Q: What is the target, and where is the site?

A: It is a YbjN domain-containing protein from a Thorarchaeota archaeon. The site is a partly hydrophobic helical face bordered by acidic loops.

Q: The target sequence is: MESEQIRTWLELMRLPYEYDEETRTYVTTYDIEGRSVRVLISPNKPEWIKVRVRLGRIDKIPEENQLSVLREMLVQNFELDDVTFSMDDNGVLYSENDIPRSSNLENFHSEMTAVVLGSLTFVREIGPKYGLDEKDLFE

The starting nanobody is: EVQLVESGGGLVQAGGSLRLSCVASGITSNLNNAAWYRQPPGNERDWVATIYRKYTLYADSVKGRFTVSRDNAKNTLYLQMNSLEPEDTATYYCWDHKSKIWGQGTLVTVSS

How should I read what follows?

A: All structures and outcomes here come from a structural model, so they are plausible but unmeasured. Numbering runs sequentially along each chain. Mutated residues are the nanobody's, and the partners they touch are the target's.

Q: The first mutant has methionine in place of Tyr52, lysine in place of Arg53 and phenylalanine in place of Leu57, all in CDR2. What happens?

A: Binding is predicted to improve greatly, making this the current lead. The pose shifts. Met52 gives up tyrosine's hydrogen bond to the Asp81 backbone but packs against Leu80, while Lys53 bonds to Gln76. Phe57 leaves Tyr30 and Ile32 to lie against Leu117, Leu120 and Arg124, a surface that plausibly suits a flat ring.

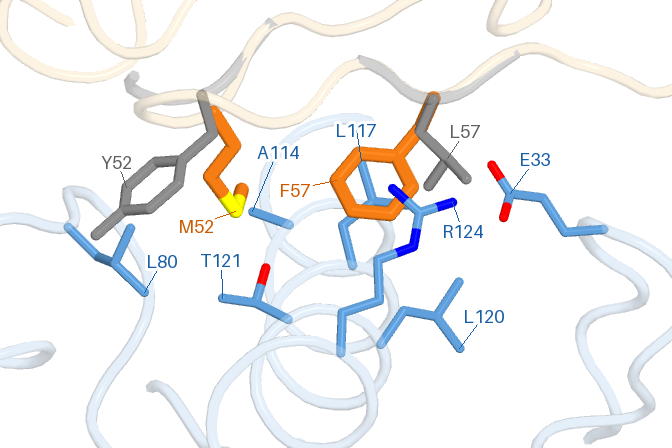
Met52 and Phe57 near target Leu80, Leu117 and Arg124, with old side chains gray, new ones orange and target residues blue. These views use one predicted model apiece and draw its polar contacts as dashes; the text counts only contacts that most of the models share.

Q: What about aspartate in place of Asn33, valine in place of Tyr55 and leucine in place of Phe57?

A: They are expected to hurt badly. Asp33, in CDR1, loses a hydrogen bond to the Glu79 backbone and puts negative charge beside Asp81. Val55 cannot bond to Glu125 as tyrosine does, and Leu57 loses Leu120 and Arg124.

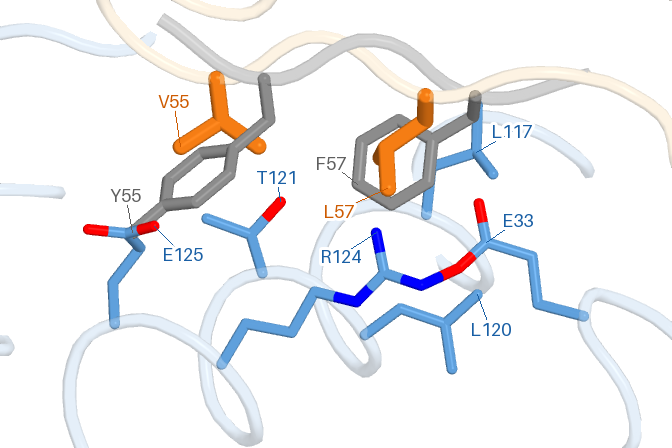
Val55 and Leu57 near target Leu117, Arg124 and Glu125.

Q: And phenylalanine in place of Met52, methionine in place of Lys53 and asparagine in place of Lys98?

A: This mutant is predicted to impair binding severely. Phe52 still finds hydrophobic partners, but Met53 loses the Gln76 bond. Asn98, in CDR3, still touches Asp81. Removing two positive charges beside an acidic loop may be the cost.

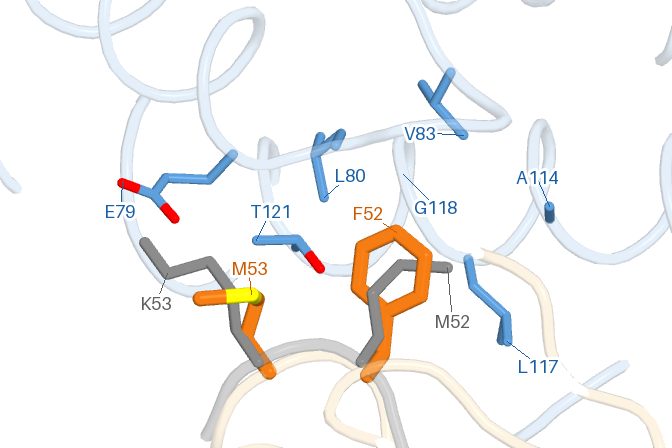
Phe52 and Met53 near target Glu79, Leu80 and Val83.

Q: Suppose we put isoleucine in place of Met52, leucine in place of Phe57 and glycine in place of His97?

A: Expect that to hurt greatly. No reliable pose emerges, so the new contacts are unknown. Glycine cannot supply the hydrogen bond that His97's side chain makes to Asp82.

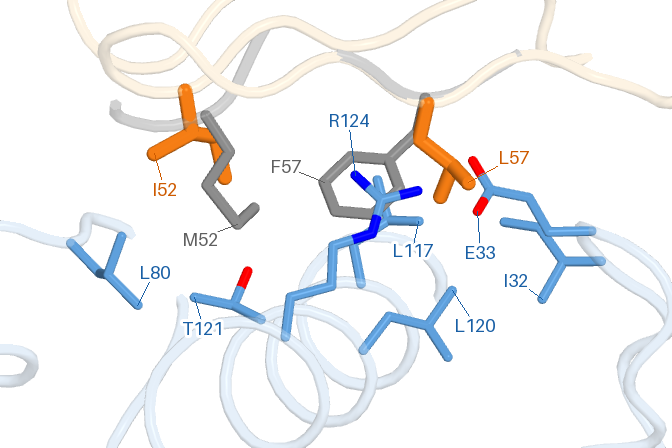
Ile52 and Leu57 overlaid on the lead's pose, near target Leu80 and Leu117.

Q: How about leucine in place of Asn33, tyrosine in place of Met52 and leucine in place of Phe57?

A: Predicted binding is strongly impaired. Leu33 cannot reproduce asparagine's hydrogen bonds to Glu79 and Asp81. The pose shifts, with Tyr52 reaching Val83 and Leu57 returning to Tyr30 and Ile32, away from Arg124.

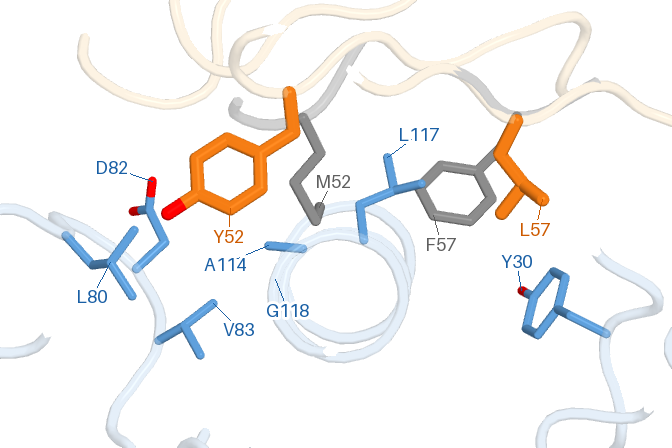
Tyr52 and Leu57 near target Tyr30, Val83 and Leu117.

Q: What of isoleucine in place of Met52, leucine in place of Phe57 and glycine in place of Lys98?

A: Together they are expected to hurt considerably, and the model cannot place the nanobody with confidence. Lys98's contact with Asp81 is sacrificed, though the two CDR2 mutations, shared with an earlier unplaced mutant, may matter more.

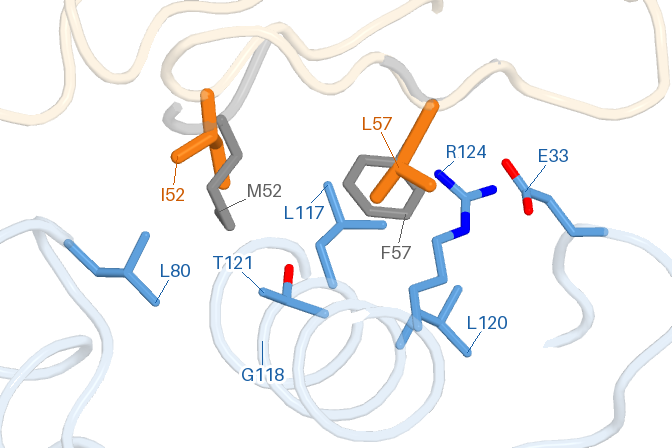
Ile52 and Leu57 overlaid on the lead's pose, near target Leu80, Leu120 and Arg124.

Q: And isoleucine in place of Asn33, tyrosine in place of Met52 and arginine in place of Lys98?

A: These are predicted to impair binding sharply. Arg98 gains a salt bridge with Asp81, but Ile33 has no lasting partner, Tyr52 leaves Leu80, and the nanobody's His97 lets go of Asp82. One new charge pair apparently cannot offset those losses.

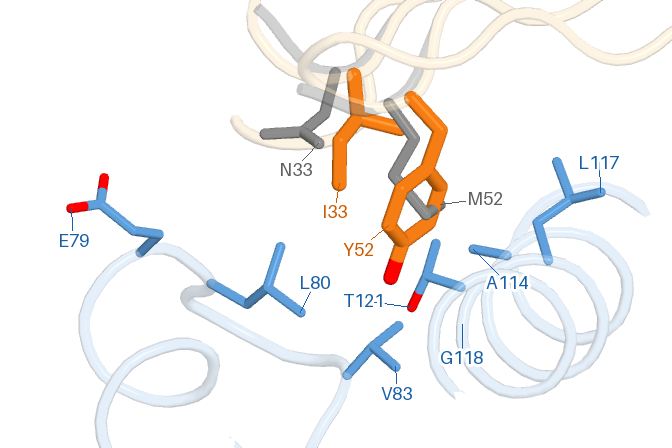
Ile33 and Tyr52 near target Glu79, Leu80 and Leu117.

Q: What happens with aspartate in place of Asn33, arginine in place of Lys53 and proline in place of His97?

A: The combination is expected to hurt a great deal. The nanobody docks differently: Asp33 faces the like-charged Asp82, Arg53 moves from the acidic loop to Leu117 and Thr121, and Pro97 only grazes Ser110.

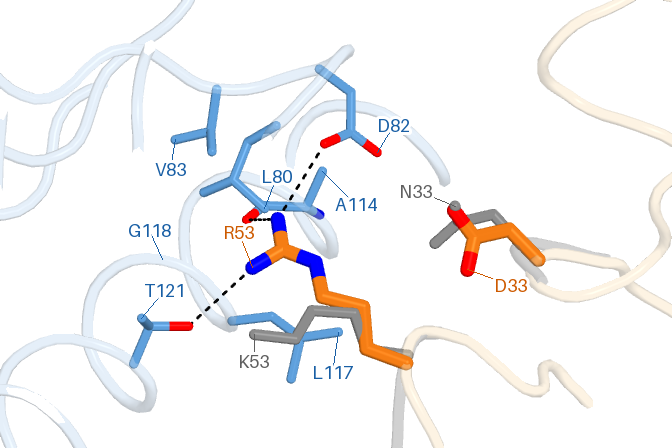
Asp33 and Arg53 near target Asp82, Leu117 and Thr121.

Q: How about glutamate in place of Lys53, leucine in place of Trp95 and phenylalanine in place of His97?

A: This is predicted to impair binding, though less drastically. Glu53 leaves Glu79 and Leu80 to pair with Arg124. In CDR3, Leu95 loses tryptophan's hydrogen bond to Ser110, and Phe97 abandons Asp82 for His109, Ser110 and Thr113. These new contacts may partly compensate.

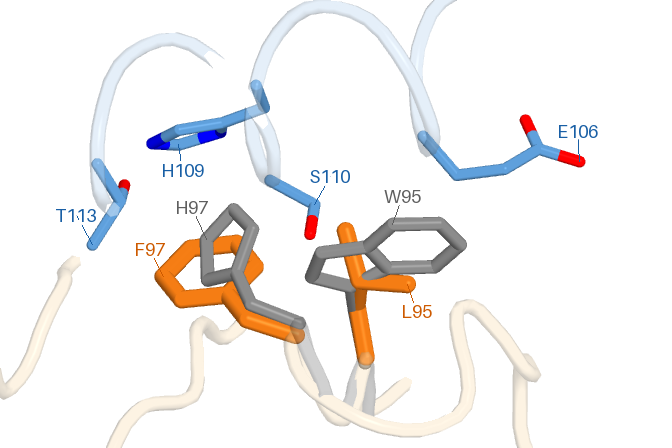
Leu95 and Phe97 near target Glu106, His109 and Ser110.

Q: And leucine in place of Thr56, isoleucine in place of Phe57 and asparagine in place of His97?

A: They should hurt predicted binding heavily, leaving no dependable pose. Thr56 bonds to Arg124 through its backbone, which leucine retains, so losing the rings at 57 and 97 may be more important.

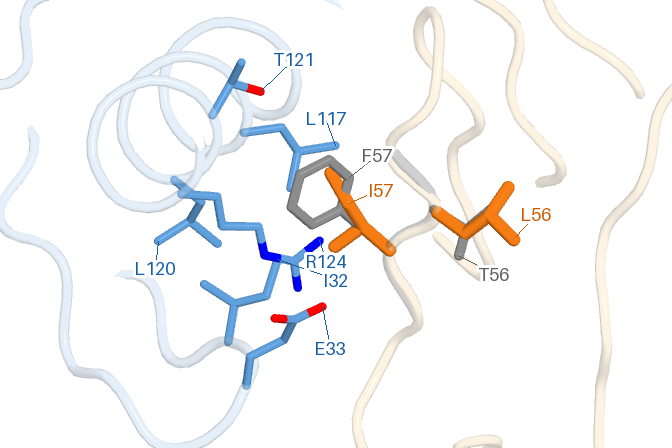
Leu56 and Ile57 overlaid on the lead's pose, near target Leu120 and Arg124.

Q: What about leucine in place of Phe57, glycine in place of His97 and glycine in place of Lys100?

A: The model predicts greatly impaired binding and settles on no pose. Besides removing both rings, this eliminates Lys100's salt bridges from CDR3 to Asp82 and Glu111.

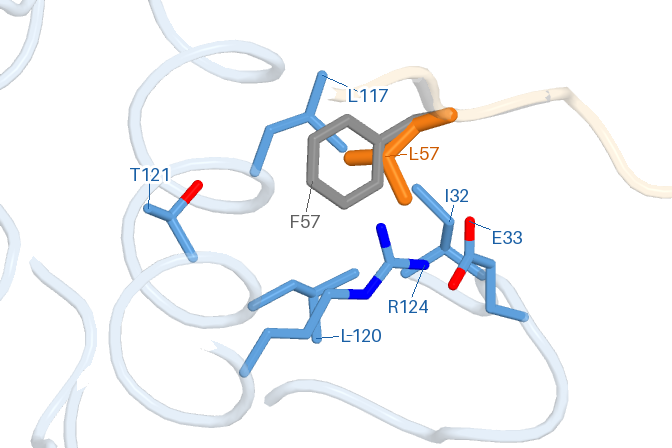
Leu57 overlaid on the lead's pose, near target Leu117, Leu120 and Arg124.

Q: Suppose we use isoleucine in place of Met52, histidine in place of Tyr55 and glycine in place of Phe57?

A: That is expected to hurt substantially. In a shifted pose, Ile52 keeps methionine's partners and His55 bonds to target Glu33 and Glu125. Gly57, however, merely brushes the surface, so lost packing there is a likely contributor.

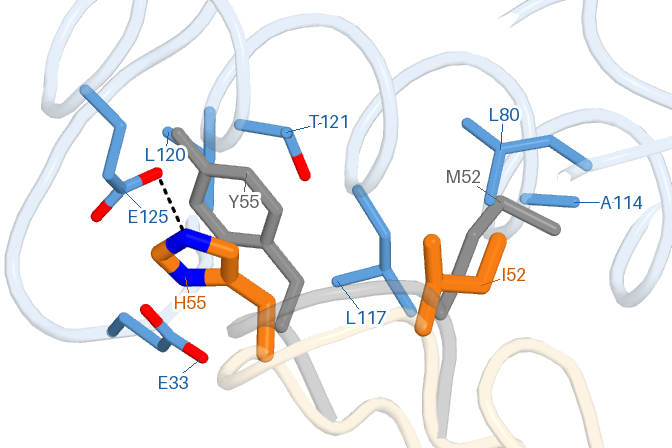
Ile52 and His55 near target Glu33, Leu80 and Glu125.

Q: And valine in place of Thr50, arginine in place of Lys53 and lysine in place of His97?

A: Binding is predicted to be much impaired, with no trustworthy pose. The old contacts do not explain it: valine seems compatible with Thr50's partner Leu117, and the other new residues are positive near acidic partners.

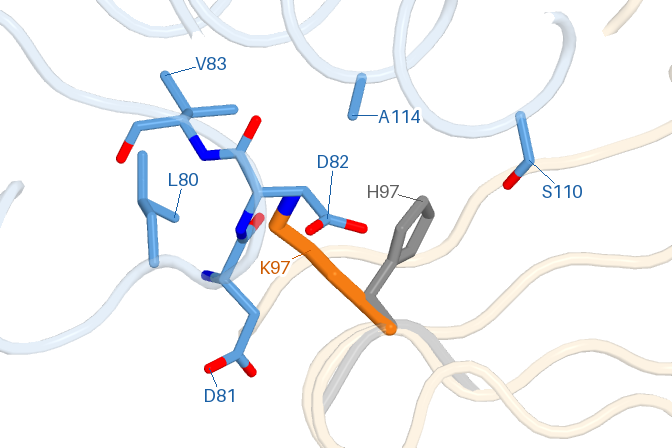
Lys97 overlaid on the lead's pose, near target Asp81 and Asp82.

Q: What about asparagine in place of Tyr55, tyrosine in place of Phe57 and glutamate in place of Tyr58?

A: These are expected to help, and the mutant becomes the current lead. Asn55 trades tyrosine's packing for hydrogen bonds to both Arg124 and Glu125. Tyr57 preserves the ring's packing and adds bonds to Thr121's side chain and backbone, plausibly through its hydroxyl. Position 58 hardly meets the target either way.

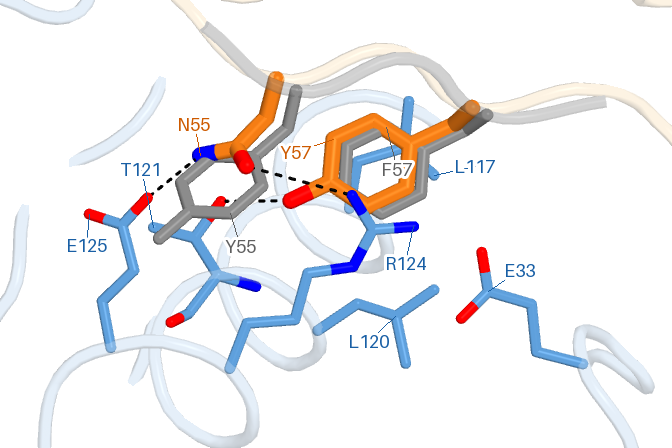
Asn55 and Tyr57 near target Thr121, Arg124 and Glu125.

Q: From there, what about valine in place of Met52, aspartate in place of Asn55 and arginine in place of His97?

A: They are predicted to impair binding markedly. Arg97 forms salt bridges with Asp82 and Glu111, but the shorter Val52 scarcely reaches Leu80. Asp55 loses asparagine's bonds and sits beside the like-charged Glu125, while the nanobody's Asn33 releases Glu79 and Asp81.

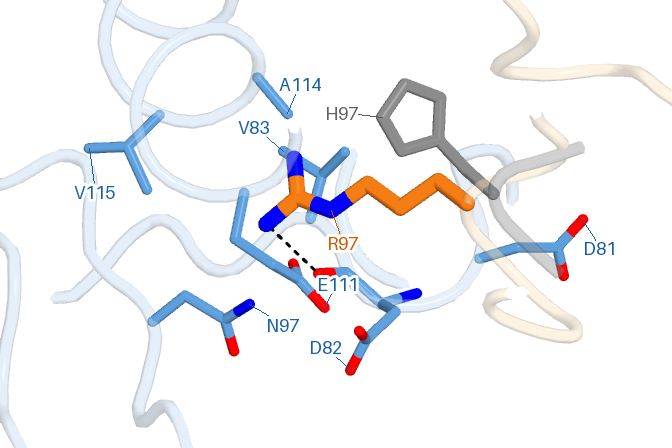
Arg97 near target Asp81, Asp82 and Glu111.

Q: And glutamine in place of Met52, glycine in place of Tyr57 and proline in place of Glu58?

A: This is expected to hurt severely, and no convincing pose remains. Glutamine is polar where methionine meets two leucines, glycine removes tyrosine's packing and Thr121 bonds, and proline may distort the backbone.

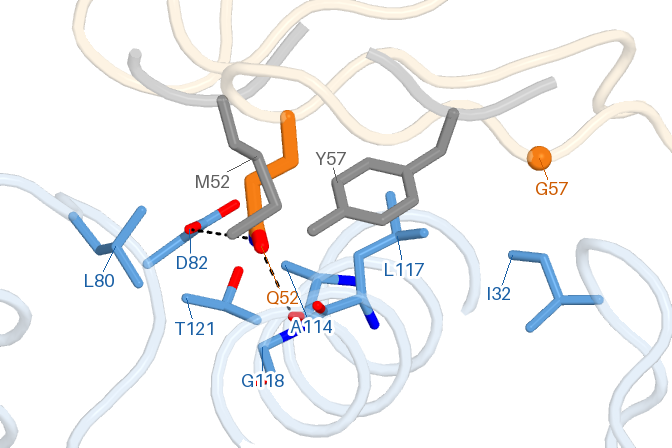
Gln52 and Gly57 overlaid on the lead's pose, near target Leu80, Leu117 and Thr121.

Q: Which design comes out best?

A: The one carrying Met52, Lys53, Asn55, Tyr57 and Glu58, which has a confidently modelled interface and is predicted to improve binding greatly over the start: EVQLVESGGGLVQAGGSLRLSCVASGITSNLNNAAWYRQPPGNERDWVATIMKKNTYEADSVKGRFTVSRDNAKNTLYLQMNSLEPEDTATYYCWDHKSKIWGQGTLVTVSS

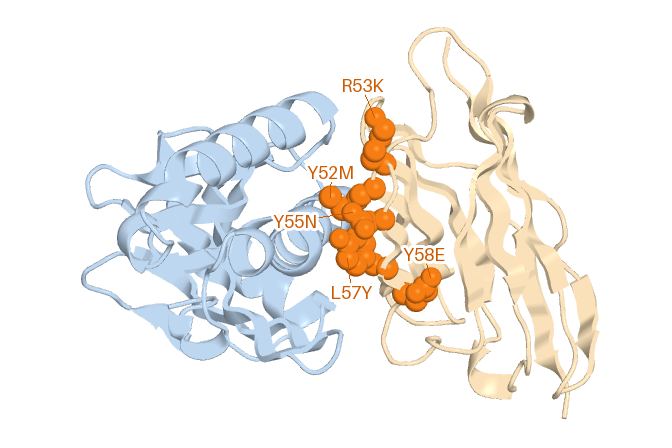
The final complex, with the target pale blue, the nanobody pale orange and changed side chains as orange spheres.

Q: What does this target want from a binder?

A: No mutation appears alone, so individual roles are inferred. On the helical face, the predictions favor an aromatic ring at 57, preferably tyrosine, against Leu117, Leu120 and Arg124. They also favor flexible, hydrophobic Met52 against Leu80 and Leu117, and neutral, polar Asn55 beside Arg124 and Glu125.

At the acidic loop from Glu79 to Asp82, they favor hydrogen bonding from the nanobody's Asn33 and His97, with positive charge from Lys53 and Lys100. Its Trp47, Trp95 and Trp102 add broad packing along the helix.

They disfavor aliphatic residues or glycine at 57, aspartate at 33 or 55, hydrophobic residues at 33, and replacing Met52 or His97, even when a new salt bridge results.